The target is a protein annotated as Pathogenicity locus, from the Terrabacteria group.

Target sequence: MKSDLQVIPGIGKNMAQHLINAGYPTVESLKKQDPEEIYLKDCVNMGEKVDRCALYVYRLAVHYANHDGVLPQDKQNWWDWKDN

Starting nanobody, numbered sequentially along the chain: QVKLEESGGGSVQAGGSLRLSCAASGHIDDGYYMGWFRQVPGKEREGVARIAAVDGETWYADSVRDRFTISQDNAKNTVYLQMNSLKLEDTAIYYCTLGYEPFGRRESDYPVWGQGTQVTVSS

Co-folded model of the target and the binder:
């Protein structure tokens, strides 16, 4: 089964596989999810701390899923979702 | 069209230190990673260290952890590799690399490579 995750800006094949392995195989599965929880599951699956930039991508991804693909005007790129 | 310009290689006695530099130029989005791979002739390239441009988060191979420090000057798209307590086994060609994939650990995750600089550690 092919995943639709790569429609999300910033998610390529590598990131999509991380999400699938963490239990989030589709854009639908990201709805109402907590990006911090996604990140922690990714770290558990990898057996090591995953790069924090992945959390920024997951923040974008969850927002994308929750808002039918609409992102804030000032947060169109995953690096716009970094900590302040 | 991204270019990497590296410098700082050379020869040093075991226990010594060297500092490598690498500057990136060309069109670069903010979501990039820079780092270093090394290659002993006849062996596969191995990752040494990398740093995320966005937030400065670092990764190190176990063989260099606590001896090497990667750092960046974001305003200049430049990274540095401070190599302390050098050992004979650190002798290799060191390549600066740039990529865009989070989790990039393999050489295939880095589409841009520098020319390489020789580091030689002698007893």

All structures and changes in binding described here come from computation, and none has been measured.

## Variant 1: D29F/R50S

In the binder, Asp29 of CDR1 rests against the target's Trp79, and Arg50 of CDR2 forms a salt bridge with the target's Asp51. Replacing both gives a poorer predicted binder with no reliable pose. Losing the charge pair may matter, but the two effects cannot be separated. The starting sequence remains the working design.

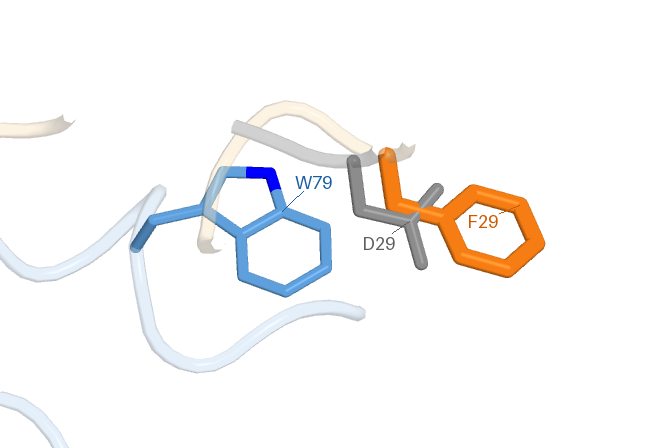
D29F near the target's Trp79, with the old side chain in gray, the new one in orange and target residues in blue. Throughout, dashed lines are the polar contacts of just the one model drawn; the text counts only contacts that most of the models share.

## Variant 2: F103Q

Phe103 in CDR3 lies against the target's Met15, His18, Val50 and Ala54. Glutamine here is strongly favored by the calculation and enters the working design.

Gln103 still touches His18 and Val50 and adds two hydrogen bonds to the target's Asp51, one through its own backbone and one to the backbone of Asp51. The binder's Pro102 also trades the target's Met15 for Cys53 and Trp78. A flexible amide probably suits this partly polar site better than a rigid ring does.

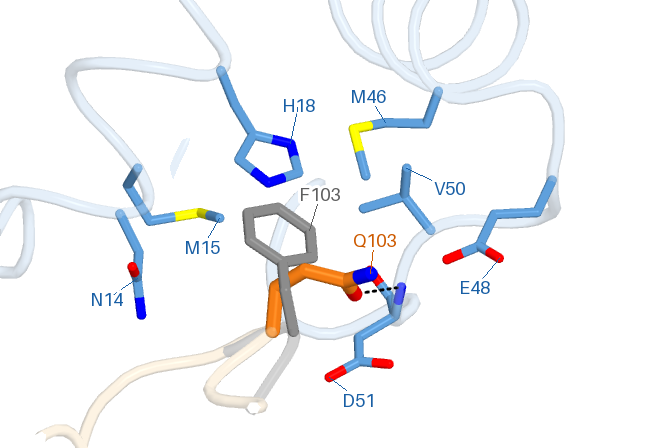
F103Q with target residues including Met15, His18, Val50 and Asp51.

## Variant 3: D30I/E57H

The binder's Asp30, in CDR1, touches the target's Trp79. Glu57, in CDR2, makes a salt bridge to the target's Lys49, hydrogen bonds to the Arg52 backbone, and lies against Arg52 and the like-charged Asp51.

The pair is predicted to be very damaging and is dropped. No dependable pose emerges. Histidine cannot supply a negative charge for Lys49, though Ile30 could also be responsible.

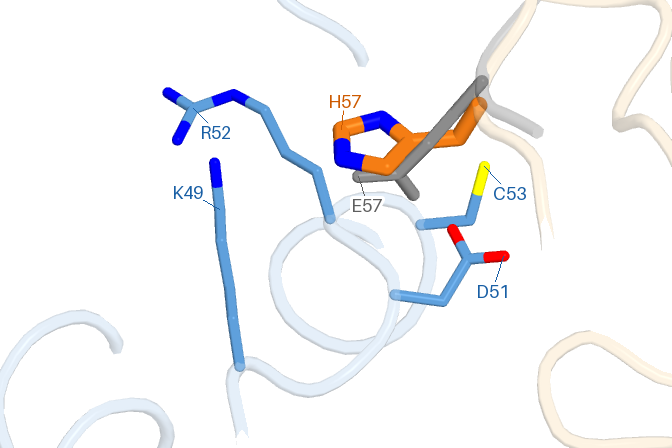
E57H beside the target's Lys49, Asp51, Arg52 and Cys53.

## Variant 4: G31W

Gly31 in CDR1 only grazes the target's Trp78 and Trp79. The tryptophan variant is far inferior by the score, so glycine stays.

The complex cannot be modelled with confidence. Nearby aromatic rings do not guarantee room for another one: the side chain may not fit, or the loop may need a backbone shape that glycine adopts most easily.

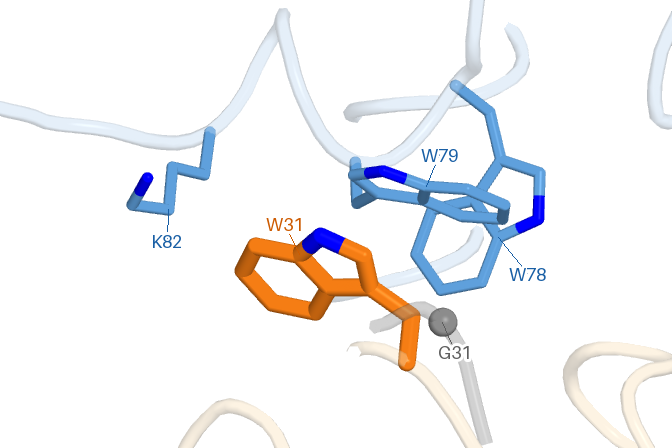
G31W near the target's Trp78, Trp79 and Lys82.

## Variant 5: G31Y/Q103N

Tyrosine replaces the binder's Gly31 beside the target's tryptophans, while asparagine shortens Gln103, which touches the target's His18 and Val50 and hydrogen bonds to Asp51.

The calculation strongly disfavors this variant, and neither replacement is kept. Without a reliable pose, the cause is open. Bulk at position 31 could suffice, or the shorter amide may fall short of Asp51.

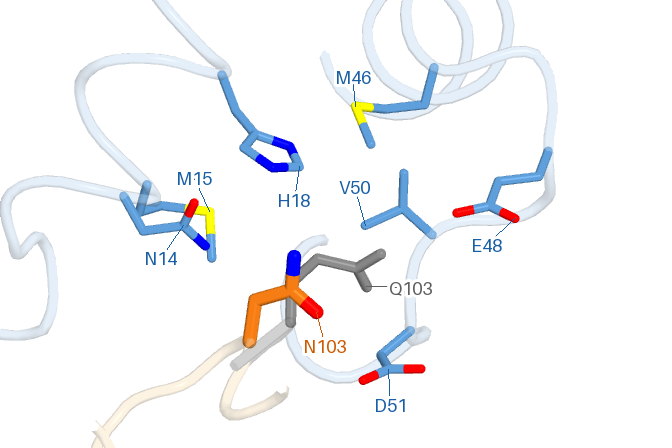
Q103N with target residues including His18, Val50 and Asp51.

## Variant 6: R50P

This time the binder's Arg50, which pairs with the target's Asp51, is replaced alone. Proline is expected to reduce affinity and is not retained.

Pro50 has no consistent target contact. Two more CDR2 interactions disappear: the hydrogen bonds from Asp55 to the target's Tyr56 and from Glu57 to its Arg52 backbone. Extra packing by the binder's Tyr33 and Pro102 does not compensate. Proline probably disturbs the local backbone as well as removing the charge.

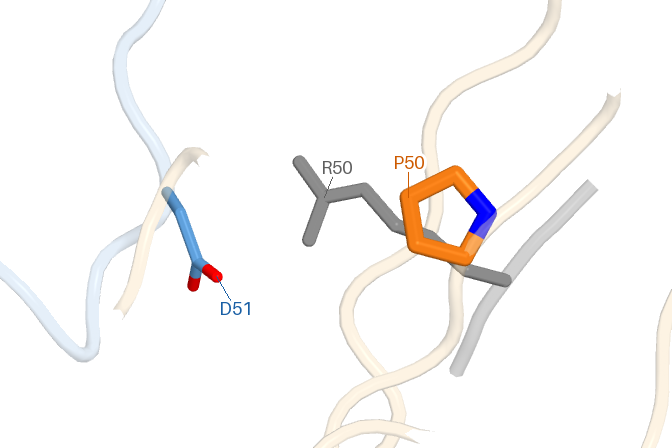
R50P opposite the target's Asp51.

## Variant 7: R50K

Lysine now replaces the binder's Arg50 across from the target's Asp51. It is predicted to be tolerated, with essentially no change, and the working design keeps arginine.

Lys50 preserves the salt bridge. Together with the serine and proline variants, this suggests that a positive charge on a long side chain matters more than arginine's particular shape.

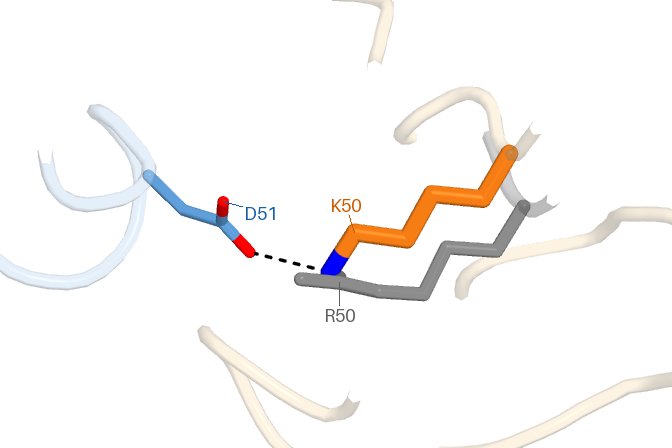
R50K opposite the target's Asp51.

## Variant 8: D29L/P102W

The binder's Asp29 touches the target's Trp79, and Pro102 in CDR3 sits against the target's Cys53 and Trp78. With leucine and tryptophan in their places, the variant is a much poorer predicted binder and is set aside.

Its pose is uncertain. Tryptophan might crowd the interface or remove the loop constraint that proline provides, but a contribution from Leu29 cannot be excluded.

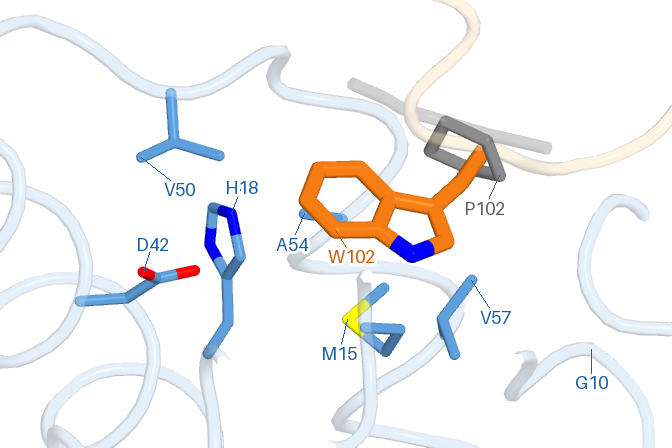
P102W with target residues including Met15, His18, Val50, Ala54 and Val57.

## Variant 9: Y33F

Tyr33 in CDR1 hydrogen bonds to the target's Asp51 and leans on Cys53. Removing its hydroxyl is predicted to be advantageous, and Phe33 joins the working design.

The ring loses the hydrogen bond, keeps Cys53 and gains contact with the target's Trp78. Asp51 already has other polar partners in the binder, so nonpolar packing may be worth more here than one further bond.

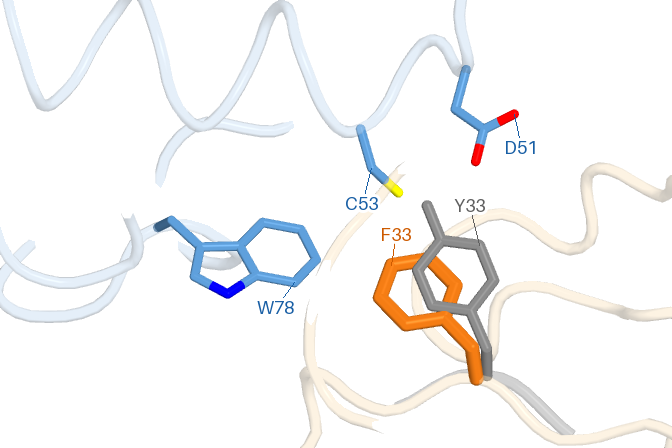
Y33F with the target's Asp51, Cys53 and Trp78.

## Variant 10: G31M/D109T

The binder's Gly31 lightly brushes the target's Trp78 and Trp79, while Asp109 in CDR3 hydrogen bonds to the target's Asn14. This combination is expected to reduce affinity sharply and is discarded.

No trustworthy pose is found, as in both earlier variants that enlarge position 31. That fits a need for glycine, although Thr109 may share the blame.

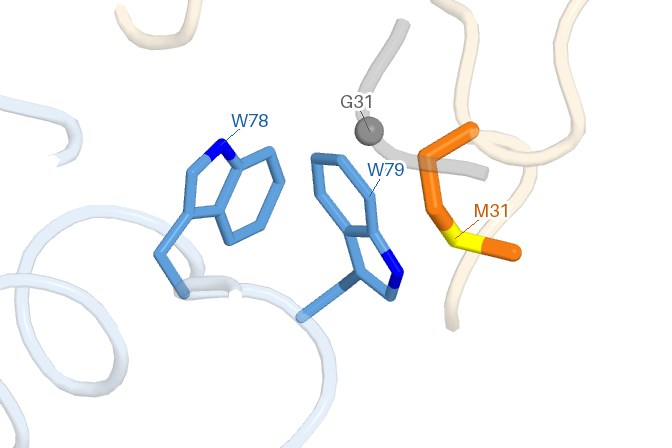
G31M near the target's Trp78 and Trp79.

## Variant 11: R105Q

In the working design, Arg105 of CDR3 forms salt bridges with the target's Glu48 and Asp51. Glutamine is far inferior by the score, so arginine stays.

Gln105 manages only a hydrogen bond to Glu48. The binder also loses the Arg50 salt bridge and the Gln103 backbone bond to the target's Asp51, and Val54 leaves the target's Tyr56. The positive charge seems to support a whole network around this acidic loop.

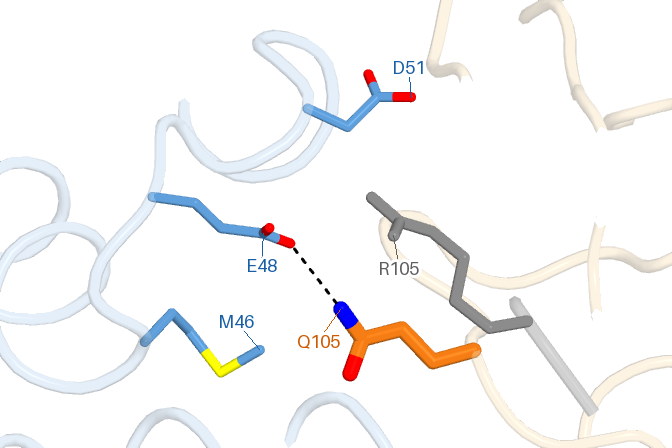
R105Q with the target's Met46, Glu48 and Asp51.

## Variant 12: D29M/E57D

The binder's Asp29 contacts the target's Trp79, and Glu57 engages the target's Lys49 and Arg52 while pressing against Asp51. The double replacement is a better predicted binder, and both changes enter the working design.

Met29 has no lasting target contact, and the binder's Val54 loses Tyr56. Asp57 keeps the Lys49 salt bridge and both Arg52 contacts. It no longer packs against Asp51, though the like charges stay close. The shorter acid may fit more comfortably, but neither replacement is tested alone, so neither can take the credit.

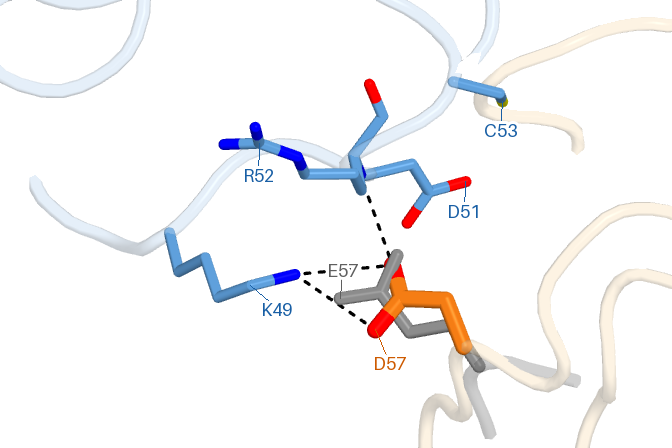
E57D beside the target's Lys49, Asp51, Arg52 and Cys53.

## Variant 13: D57I

Asp57 in CDR2 now holds the salt bridge to the target's Lys49 and the hydrogen bond to its Arg52 backbone. Isoleucine is strongly disfavored by the calculation and is not adopted.

Ile57 rests on Asp51 and Arg52 but makes neither polar interaction. In CDR3, Gln103 loses its backbone bond to Asp51, and Arg105 switches from Asp51 to the target's Glu48. A nonpolar branch appears poorly suited to these charged surroundings.

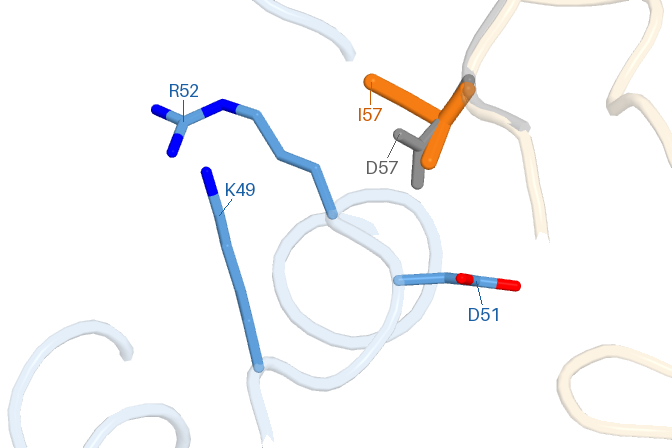
D57I with the target's Lys49, Asp51 and Arg52.

## Variant 14: D57G

Glycine removes the binder's Asp57 side chain from beside the target's Lys49 and Arg52. This is predicted to be damaging, and aspartate remains.

Gly57 makes no stable contact. The binder's Glu101 leaves the target's Asn14 and Gln103 loses its backbone bond to Asp51, although Val54 regains Tyr56 and Arg105 picks up Glu48. The penalty is milder than with isoleucine, perhaps because glycine forfeits the polar bonds without putting a greasy group among charges.

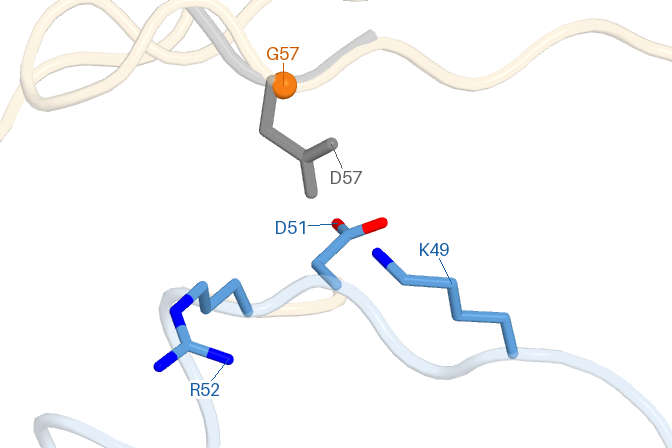
D57G with the target's Lys49, Asp51 and Arg52.

## Variant 15: D109S

Asp109 in CDR3 hydrogen bonds to the target's Asn14. The serine variant is inferior by the score and is not carried forward.

Ser109 has no regular partner on the target. The binder's Glu101 also loses Asn14, and Pro102 loses a contact with the target's Met15. Aspartate probably has the reach and charge to hold CDR3 against this helix, which would also fit the variant containing Thr109.

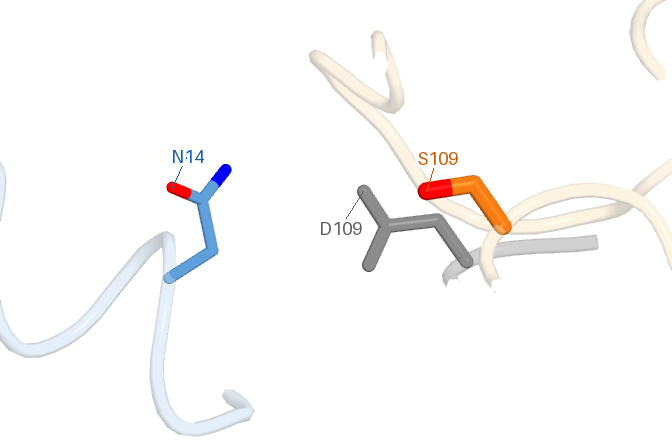
D109S near the target's Asn14.

## Variant 16: Q103F

The binder's Gln103 now touches the target's Met15, His18, Val50 and Asp51, with two hydrogen bonds to Asp51. Restoring phenylalanine is expected to reduce affinity greatly, so glutamine stays.

Phe103 contacts His18, Met46, Val50 and Asp51, and its backbone bonds to Asn14, but both hydrogen bonds to Asp51 are gone. The binder's Asp57 also stops packing against Arg52. The preference for glutamine thus holds in two backgrounds, which points to the value of those bonds.

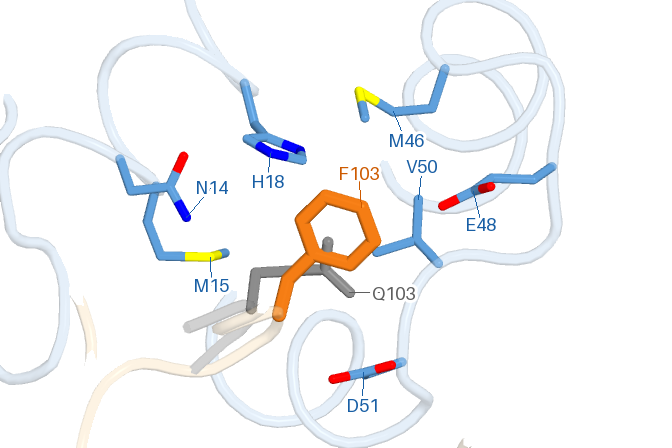
Q103F with target residues including Asn14, His18, Met46, Val50 and Asp51.

## Variant 17: D57S/R106G

The binder's Asp57 engages the target's Lys49 and Arg52, whereas Arg106 in CDR3 has no persistent target contact. Replacing both yields a much poorer predicted binder, leaving the working design unchanged.

Ser57 only skims the target's Asp51, Arg52 and Cys53, and Gly106 makes no steady contact. As with Ile57, Arg105 moves from Asp51 to Glu48 and Gln103 loses its backbone bond. The missing acid is a plausible cause, though Gly106 may also loosen CDR3.

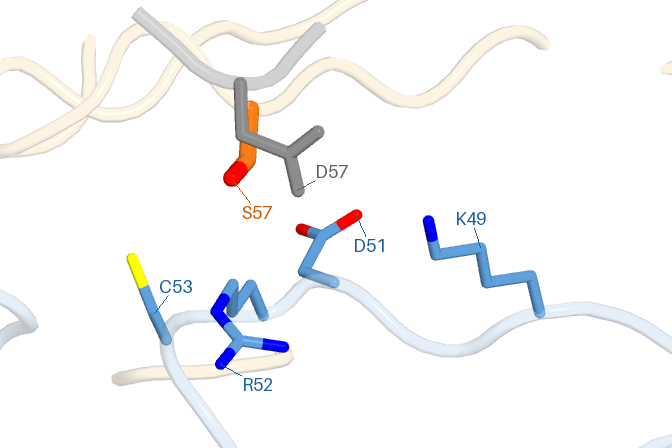
D57S beside the target's Lys49, Asp51, Arg52 and Cys53.

## What this target wants

The best design carries D29M/Y33F/E57D/F103Q. It is a far better predicted binder than the starting nanobody, and its interface is modelled with confidence.

Final sequence: QVKLEESGGGSVQAGGSLRLSCAASGHIMDGYFMGWFRQVPGKEREGVARIAAVDGDTWYADSVRDRFTISQDNAKNTVYLQMNSLKLEDTAIYYCTLGYEPQGRRESDYPVWGQGTQVTVSS

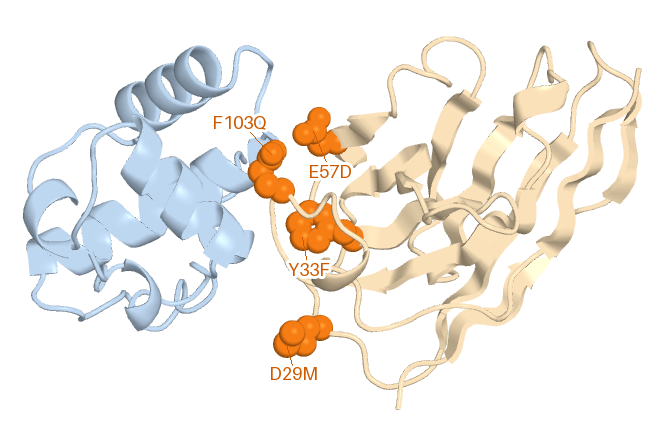
The final complex, with the target in pale blue, the binder in pale orange and the side chains that differ from the start as orange spheres.

The predictions favor a polar network centered on the target's Asp51. On the binder, that means arginine or lysine at 50, arginine at 105 and glutamine at 103. They also favor an acid at 57 for the target's Lys49 and Arg52 backbone, and aspartate at 109 for its Asn14.

Next to this network, the target's Cys53 and Trp78 suit nonpolar partners, with phenylalanine preferred over tyrosine at binder position 33. The binder's Pro102 and Val54 also pack against Trp78, Asp30 touches Trp79, and Asp55 bonds to Tyr56, though none of these binder residues is varied alone.

The calculations argue against enlarging the binder's Gly31, placing phenylalanine at 103, or removing the charges at 50, 57, 105 and 109.